# Side-chain changes in a minibinder against a DUF4369 protein

A leucine on one strand of the target lay amid a site of nonpolar and aromatic side chains with charged loops nearby. The target was a DUF4369 domain-containing protein from Marinilabiliales, and the binder was a 72-residue minibinder. All structures and verdicts on binding came from prediction, not measurement.

Target sequence: MKPKFLLPLAFLLLSITTITKAQDCKYTYDKVDEFSGKVERRIAKQYNFYFKFAFYRSGDDFRLESYVNIPGDQAFLIPEGSKLNLKLGDKSVMELISVKNATPQSFVSGSQIFSGFAMTYPITKEQLKKIEEVGIKFIRTYLKDESYYDMDLKKKKIEKTKNYASCILKD

Starting binder: QERTEIVDLGGQDHRLKSTDSLETVRLQAALVQMRLARGGDPDFPLSPADRREARRIYRRLKRKARRLARQQ

Predicted starting complex, target first:
Amino acid sequence: MKPKFLLPLAFLLLSITTITKAQDCKYTYDKVDEFSGKVERRIAKQYNFYFKFAFYRSGDDFRLESYVNIPGDQAFLIPEGSKLNLKLGDKSVMELISVKNATPQSFVSGSQIFSGFAMTYPITKEQLKKIEEVGIKFIRTYLKDESYYDMDLKKKKIEKTKNYASCILKD
Amino acid sequence: QERTEIVDLGGQDHRLKSTDSLETVRLQAALVQMRLARGGDPDFPLSPADRREARRIYRRLKRKARRLARQQ
């Protein structure tokens, strides 16, 4: 049972907490599921038209997500078991493995057809804490037949990935 | 016999195999197109020489895709 009858007290506490540091967590999704009670949070960054990367949690289940827009009406899927290789800020390498097939979602932008792919990679809390510590410098998203898309991050964007990890880790 | 060529276009490797399927050749061409488009981003510039090489590789991949499509 949640102490819903403490709303007036919770309201006063919220008023007090407004004088603390503003949160720099610009979540794209931050909800408590009405049926499961799980906290669901997502923070996503669109780096360019072709590539978006996201940090996600549902309760204690964490994942990273790659979104790649590829020119053309592509006819392949990216199978589960596909790799995500991260070079971290300390030059270490972290490899994650996708858990679902990604099928192309066709769309038109600027009179061109594109194929959007969304890949999902489970990550442990410990691995996410490592990203919080050192950040991500380089993201390699594997596609088909060892083809990949690389996203090299500059210093400011590397520091932002530490913040994204921190924001997803916090309770 | 399979041969693999590795082409570096402004910091991104493109692995081109003699045995690549039509779908893979089309994907490789699309990836080169994406690199050319990013060359206008000041964070990921593409030198004039690299841009010329990328266009040459793109044309080569498009020709190969057309050839493979005719064989279907």

Each step was compared with the reference, the best design up to that point. Changed residues belong to the binder, and their contact partners to the target.

Step 1. The changes p.Leu27Trp/p.Leu31Tyr/p.Ala37Met enlarged three residues of binder helix 1. Leu27 had rested against target Ile70, Phe76, Leu143 and Ser147, Leu31 against Leu143, and Ala37 against Tyr50. The design ranked far lower. It could not be placed reliably, perhaps because the combined bulk did not fit.

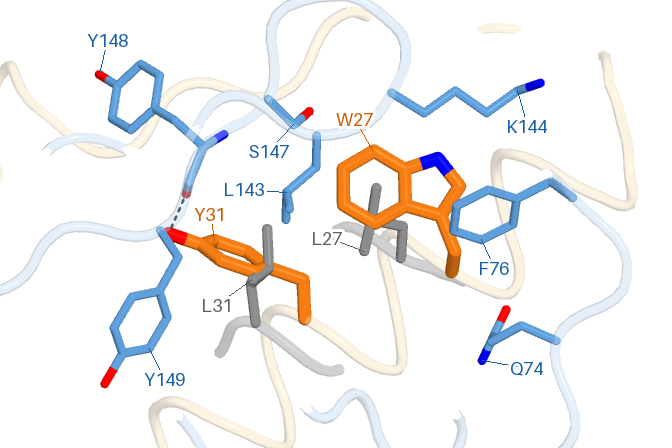
The changes p.Leu27Trp/p.Leu31Tyr, with old side chains gray and new ones orange, beside target Phe76, Leu143 and Tyr149 in blue. Only one of the repeated predictions is pictured each time, with dashes for its possible hydrogen bonds; a bond that most other predictions lack is treated as absent in the text.

Step 2. Alone, p.Leu31Val shortened a side chain touching target Leu143. This was computed to be unfavorable. Valine only grazed Leu143 and Tyr148, probably lacking reach, and binder Gln28 lost its hydrogen bond to Ser147.

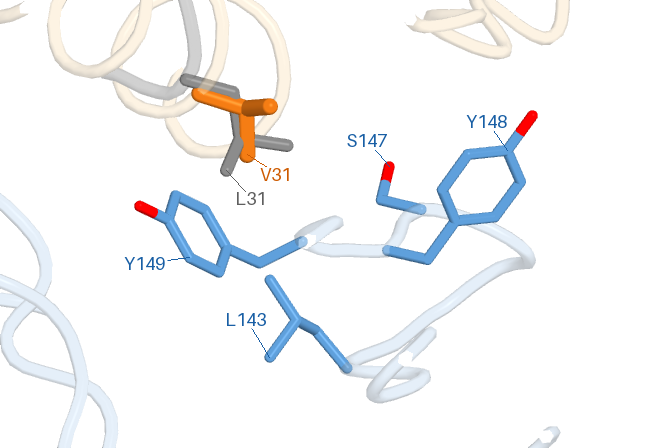
The change p.Leu31Val beside target Leu143 and Tyr148.

Step 3. In p.Asp13Met/p.Asp43Glu/p.Phe44Asp, Asp13 on strand 2 had brushed target Tyr148, while loop residues Asp43 and Phe44 had contacted Lys154 and the Met151–Asp152 pair, respectively. The ranking was essentially unchanged, so the reference stayed. Glu43 formed a salt bridge with Lys157, possibly offsetting the packing lost at position 44.

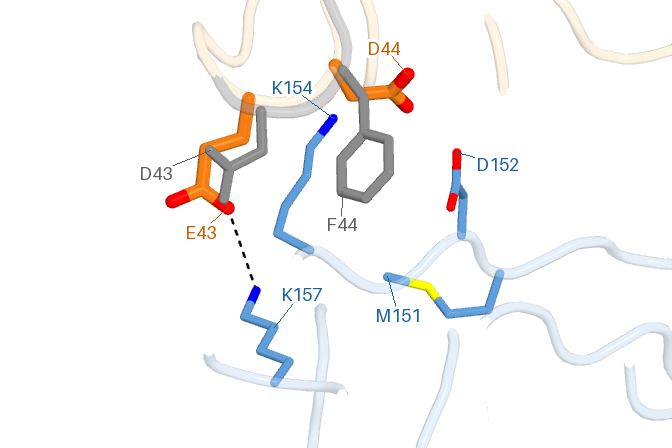
The changes p.Asp43Glu/p.Phe44Asp near target Met151, Asp152, Lys154 and Lys157.

Step 4. The helix 1 change p.Arg38Ser removed an arginine that hydrogen-bonded to the target Asp150 backbone and lay against Met151. The design ranked higher and became the reference. Serine made no lasting contact, but binder Asp13 gained a salt bridge with Arg140 and binder Arg15 met Glu146, while contacts from binder Gln28 and Ala30 lapsed. Removing the long, charged side chain may have let strand 2 settle closer.

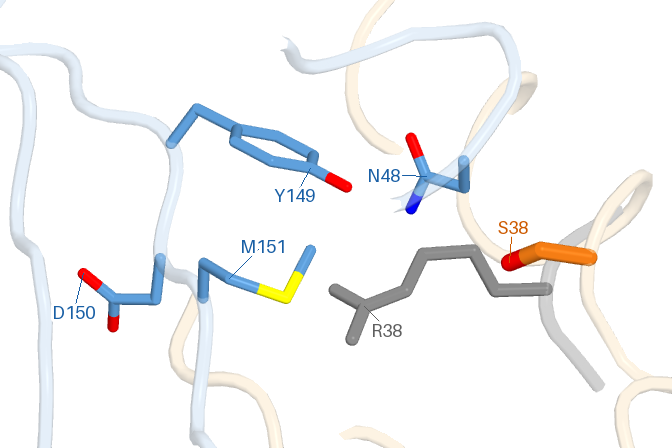
The change p.Arg38Ser near target Asp150 and Met151.

Step 5. With Ser38 in place, p.Lys17Arg/p.Leu27Ala/p.Ala37Lys altered light contacts from Lys17 to target Asp145 and from Ala37 to Tyr50, along with Leu27's packing, which now included Lys144. The result ranked far lower. No dependable binding mode emerged, plausibly in part because alanine could not cover the nonpolar patch.

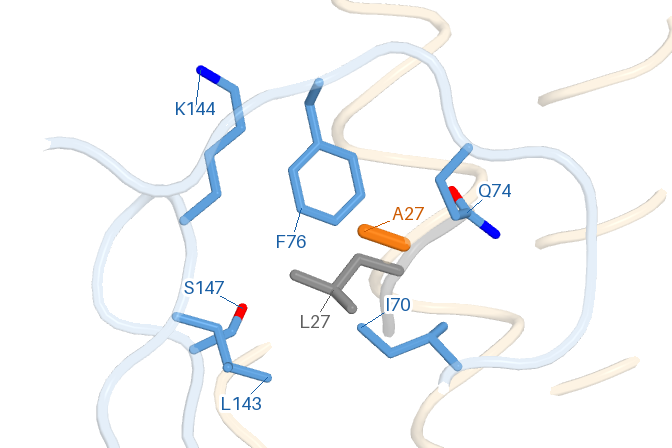
The change p.Leu27Ala among target Ile70, Phe76 and Leu143.

Step 6. Next, p.Leu27His/p.Leu31Val/p.Asp43Phe replaced both leucines on target Leu143 and an aspartate engaging Lys154 and Lys157. The set was computed to be strongly unfavorable. The binder's placement was uncertain, though lost nonpolar packing and lost charge pairing may both have contributed.

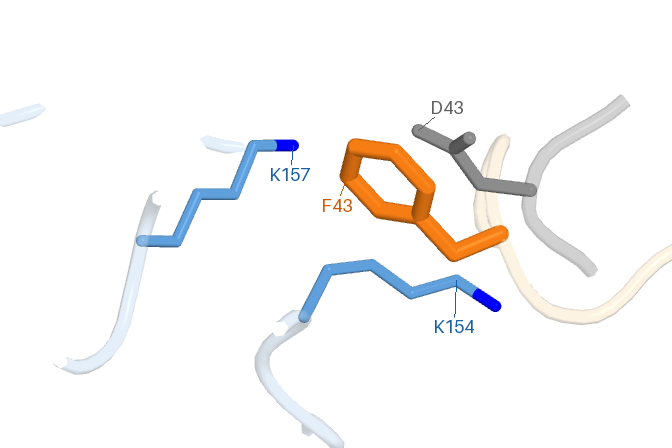
The change p.Asp43Phe, laid onto the earlier design's pose, near target Lys154 and Lys157.

Step 7. In p.Thr19Trp/p.Arg26Leu/p.Gln33Tyr, loop residue Thr19 had lacked a stable partner, Arg26 had grazed target Gln74, and Gln33 had leaned on Pro71. This design ranked far below the reference. With no reliable model of the complex, contacts could not explain why.

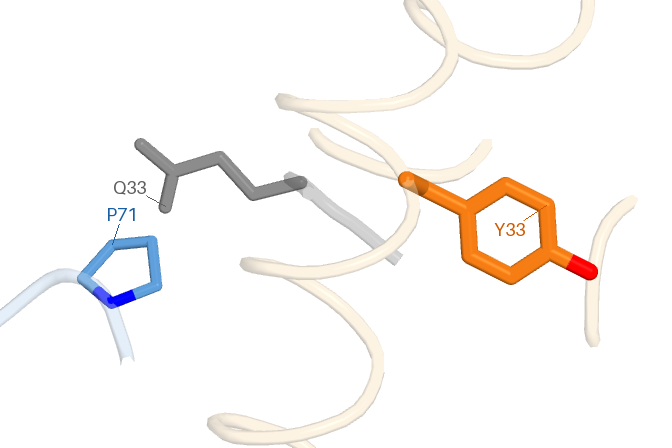
The change p.Gln33Tyr, laid onto the earlier design's pose, beside target Pro71.

Step 8. Along helix 1, p.Thr24Ile/p.Arg26Tyr/p.Leu27Ile replaced the threonine hydrogen-bonded to target Asp145, the arginine near Gln74 and the leucine spanning Ile70, Phe76 and Leu143. It ranked far lower. Ile24 touched Lys144 and Asp145 without that bond, Ile27 kept only Phe76, and strand 2 lost contacts. Isoleucine branches nearer the backbone than leucine and may have fitted the patch poorly.

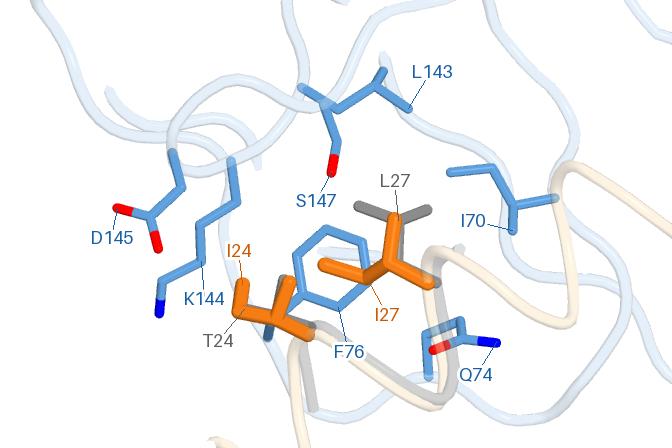
The changes p.Thr24Ile/p.Leu27Ile near target Phe76, Leu143 and Asp145.

Step 9. Before p.Arg26Lys/p.Ser38Gln/p.Phe44Tyr, Arg26 had skimmed target Gln74, Ser38 had had no steady partner, and Phe44 had rested on Asp152. The combination was computed to be favorable and became the reference. Lys26 and Tyr44 hydrogen-bonded to the backbones of Asp73 and Asp152, respectively, and Tyr44 also reached Lys154. Gln38 made only glancing contacts, and binder Ala30 returned to Pro71. The new bonds may have outweighed the salt bridges lost by binder Asp13 and Asp43, although no change was tested alone.

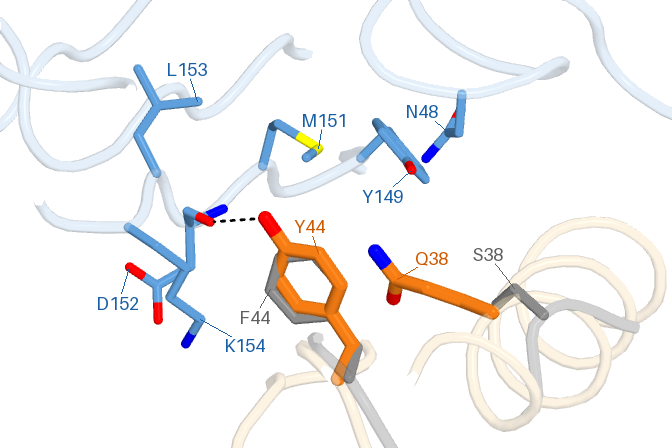
The changes p.Ser38Gln/p.Phe44Tyr near target Tyr149, Met151, Asp152 and Lys154.

Step 10. The set p.Asp13Pro/p.Glu23Ser/p.Gly40Leu replaced an aspartate against target Tyr148, a glutamate paired with Lys144 and a glycine without stable contacts. It ranked lower. The Pro13 backbone hydrogen-bonded to Tyr148, but the salt bridge vanished and binder Arg15 left Glu146 and Tyr148. Proline may have distorted strand 2.

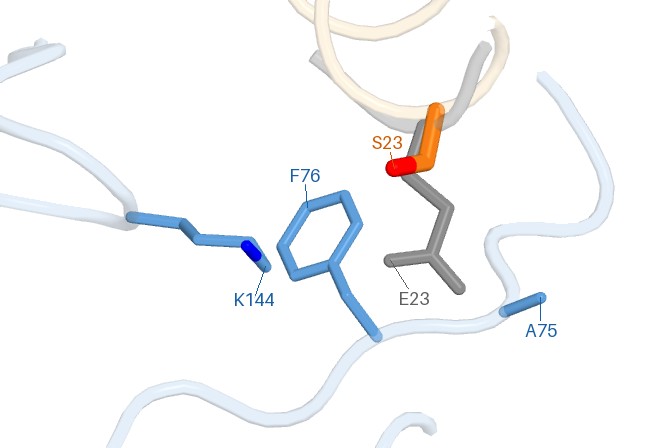
The change p.Glu23Ser near target Phe76 and Lys144.

Step 11. In p.Gln12Asn/p.Leu31Met/p.Asp43Glu, Gln12 had brushed target Asp150, Leu31 had covered Leu143 and Tyr149, and Asp43 had touched Lys154. The changes were computed to be strongly unfavorable. Asn12 reached Phe138 and Glu43 paired with Lys157, but Met31 moved to Ser147, suggesting a costly loss of nonpolar packing.

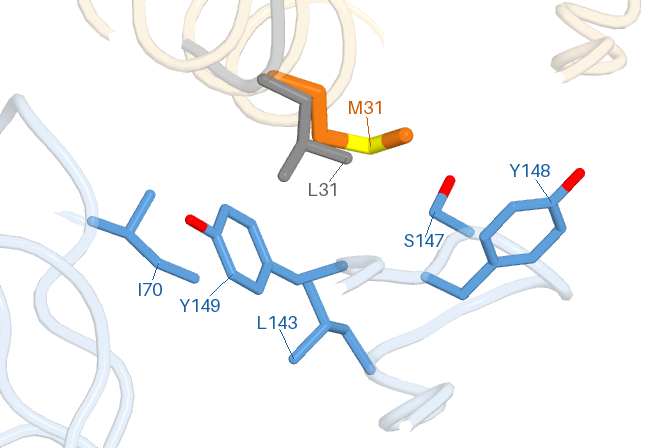
The change p.Leu31Met beside target Leu143, Ser147 and Tyr149.

Step 12. The changes p.Asp13Arg/p.Glu23Gly/p.Thr24Ile replaced polar partners of target Tyr148, Lys144 and Asp145. The design ranked far lower. The binder shifted, leaving Arg13 unengaged and Ile24 against Ser147. Together, the old polar contacts had probably helped hold it in register.

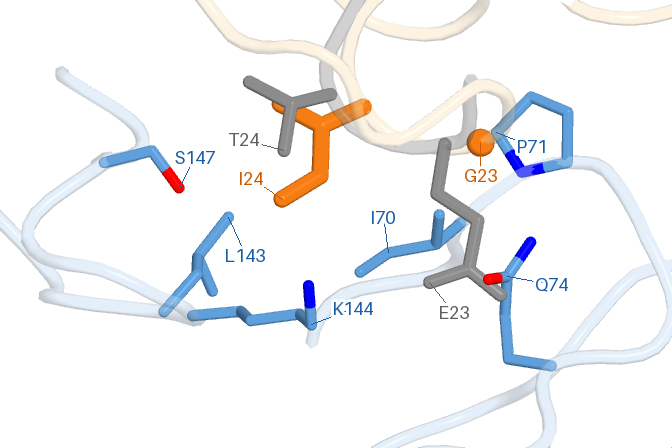
The changes p.Glu23Gly/p.Thr24Ile, with the old binder laid onto the new pose, near target Pro71, Lys144 and Ser147.

Step 13. In p.Glu23Ser/p.Ala30Gly/p.Arg51Glu, Glu23 had paired with target Lys144 and Ala30 had met Pro71, while binder Arg51 on helix 2 had lacked a steady partner. The set was computed to be about neutral and was not kept. Ser23 hydrogen-bonded to Lys144 and the binder backbone at 26 and 27 bonded to Gln74, perhaps compensating for the salt bridge.

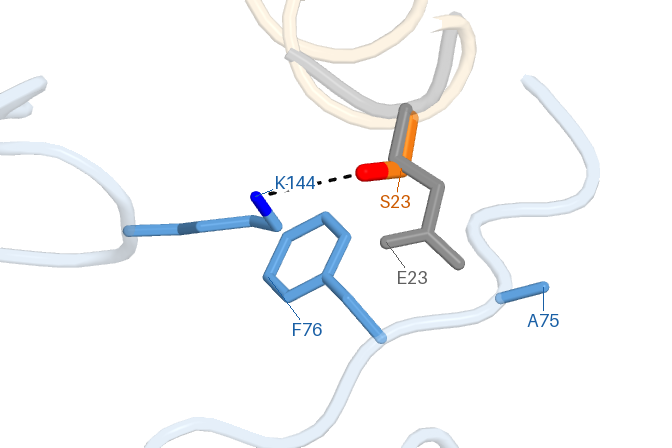
The change p.Glu23Ser beside target Ala75, Phe76 and Lys144.

Step 14. By itself, p.Ala30Gly removed the methyl group resting on target Pro71. It ranked about level with the reference, which was retained. The same backbone bonds to Gln74 appeared, apparently balancing the reduced packing.

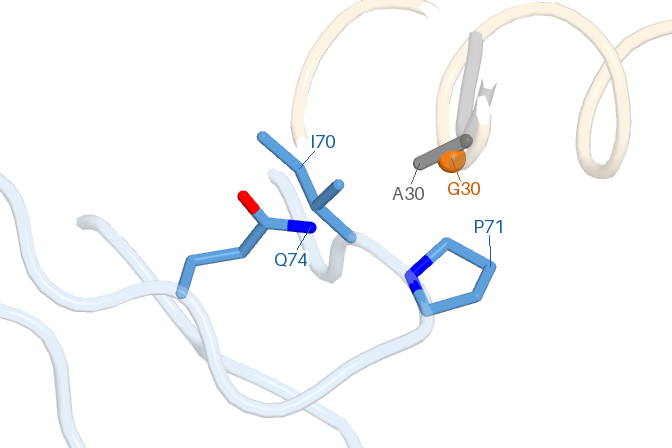
The change p.Ala30Gly near target Ile70, Pro71 and Gln74.

Step 15. With p.Leu31Phe, an aromatic ring replaced the leucine on target Leu143 and Tyr149. This single change ranked far lower. Phe31 kept only Leu143, which binder Leu27 no longer reached, and binder Arg15 lost its packing. The ring probably crowded its neighbors out of position.

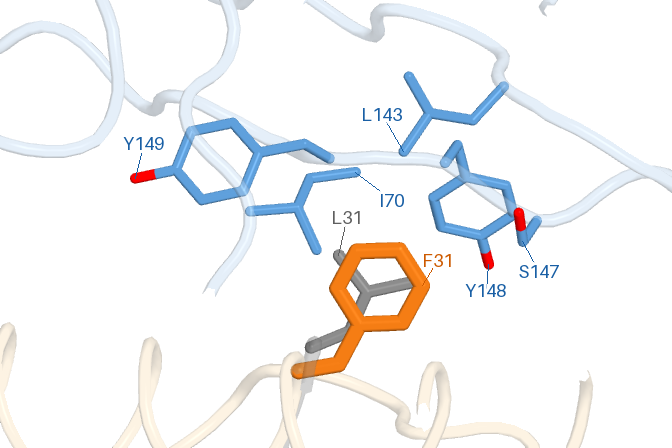
The change p.Leu31Phe beside target Leu143 and Tyr149.

Step 16. The set p.Gln33Ile/p.Met34Arg/p.Ala37Met centered on a methionine nestled among target Tyr50, Ile70, Pro71 and Tyr149, flanked by Gln33 on Pro71 and Ala37 on Tyr50. It was computed to be highly unfavorable. Ile33 kept Pro71, Arg34 lost Ile70, and Met37 moved to Phe114. A charge in this largely nonpolar cluster was one plausible cause.

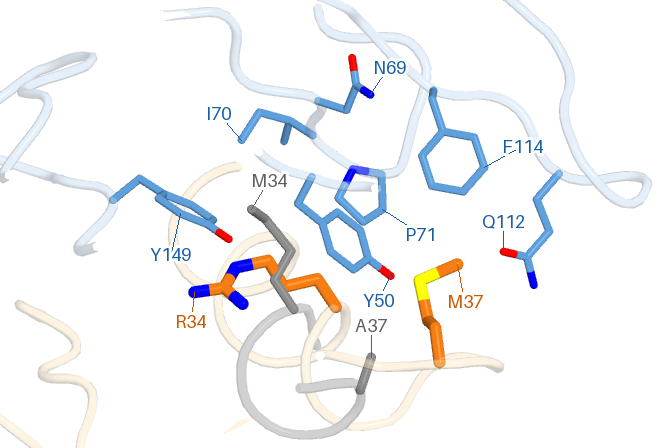
The changes p.Met34Arg/p.Ala37Met among target Tyr50, Ile70, Phe114 and Tyr149.

Step 17. In p.Lys26Arg/p.Leu27Phe/p.Ala37Arg, Lys26 had bonded to the target Asp73 backbone, Leu27 had filled the patch around Leu143, and Ala37 had touched Tyr50. The design ranked far lower. Phe27 kept leucine's partners and Arg37 added a hydrogen bond to Gln112, but the Asp73 bond disappeared, binder Thr24 lost its bond to Asp145, and binder Leu31 left Leu143. The larger residues may have unseated the helix.

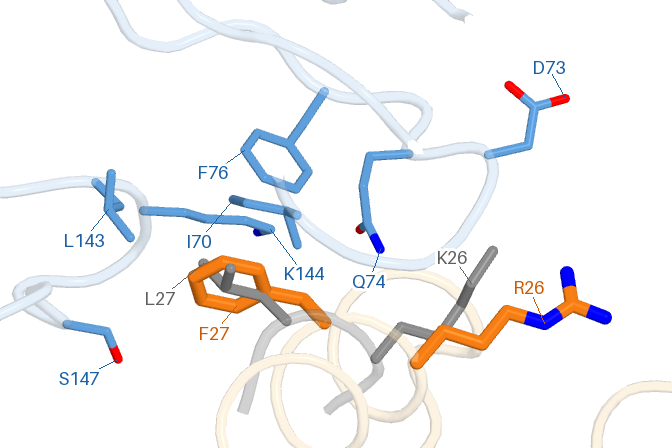
The changes p.Lys26Arg/p.Leu27Phe near target Asp73, Phe76 and Leu143.

The best design came from step 9. It carried p.Arg26Lys/p.Arg38Gln/p.Phe44Tyr relative to the start, ranked far higher than that design, and had a confidently predicted interface.

Final binder: QERTEIVDLGGQDHRLKSTDSLETVKLQAALVQMRLAQGGDPDYPLSPADRREARRIYRRLKRKARRLARQQ

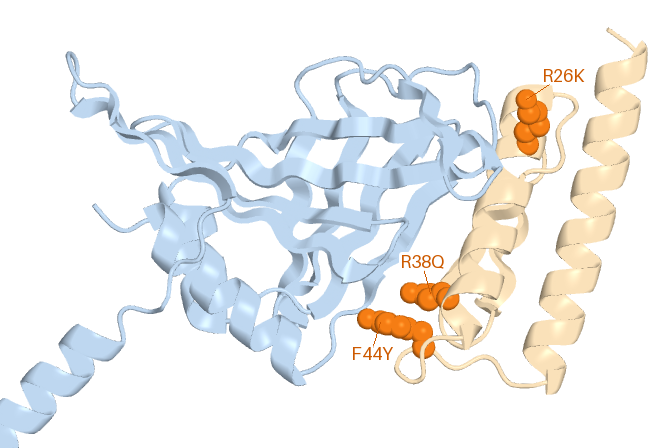
The whole final complex, with the target pale blue, the binder pale orange and side chains that differ from the start as orange spheres.

The predictions favored a helix presenting medium-sized nonpolar side chains: binder Leu27 against target Ile70, Phe76 and Leu143, Leu31 against Leu143 and Tyr149, and Met34 among Tyr50, Ile70, Pro71 and Tyr149. The evidence was clearest at position 31, where both a smaller and a larger residue ranked lower on their own. Positions 27, 34 and 37 were changed only in combinations, all of which ranked far lower. Position 30 accepted alanine or glycine.

Around this core, the predictions favored polar contacts from binder Thr24 to target Asp145, from Lys26 and Tyr44 to the target backbone, and from position 23 to Lys144, along with uncharged serine or glutamine at 38 and Arg15 resting on Glu146 and Tyr148. They disfavored designs that put aromatic bulk, shorter side chains or charge into the core, enlarged Ala37, or removed several polar edge contacts at once.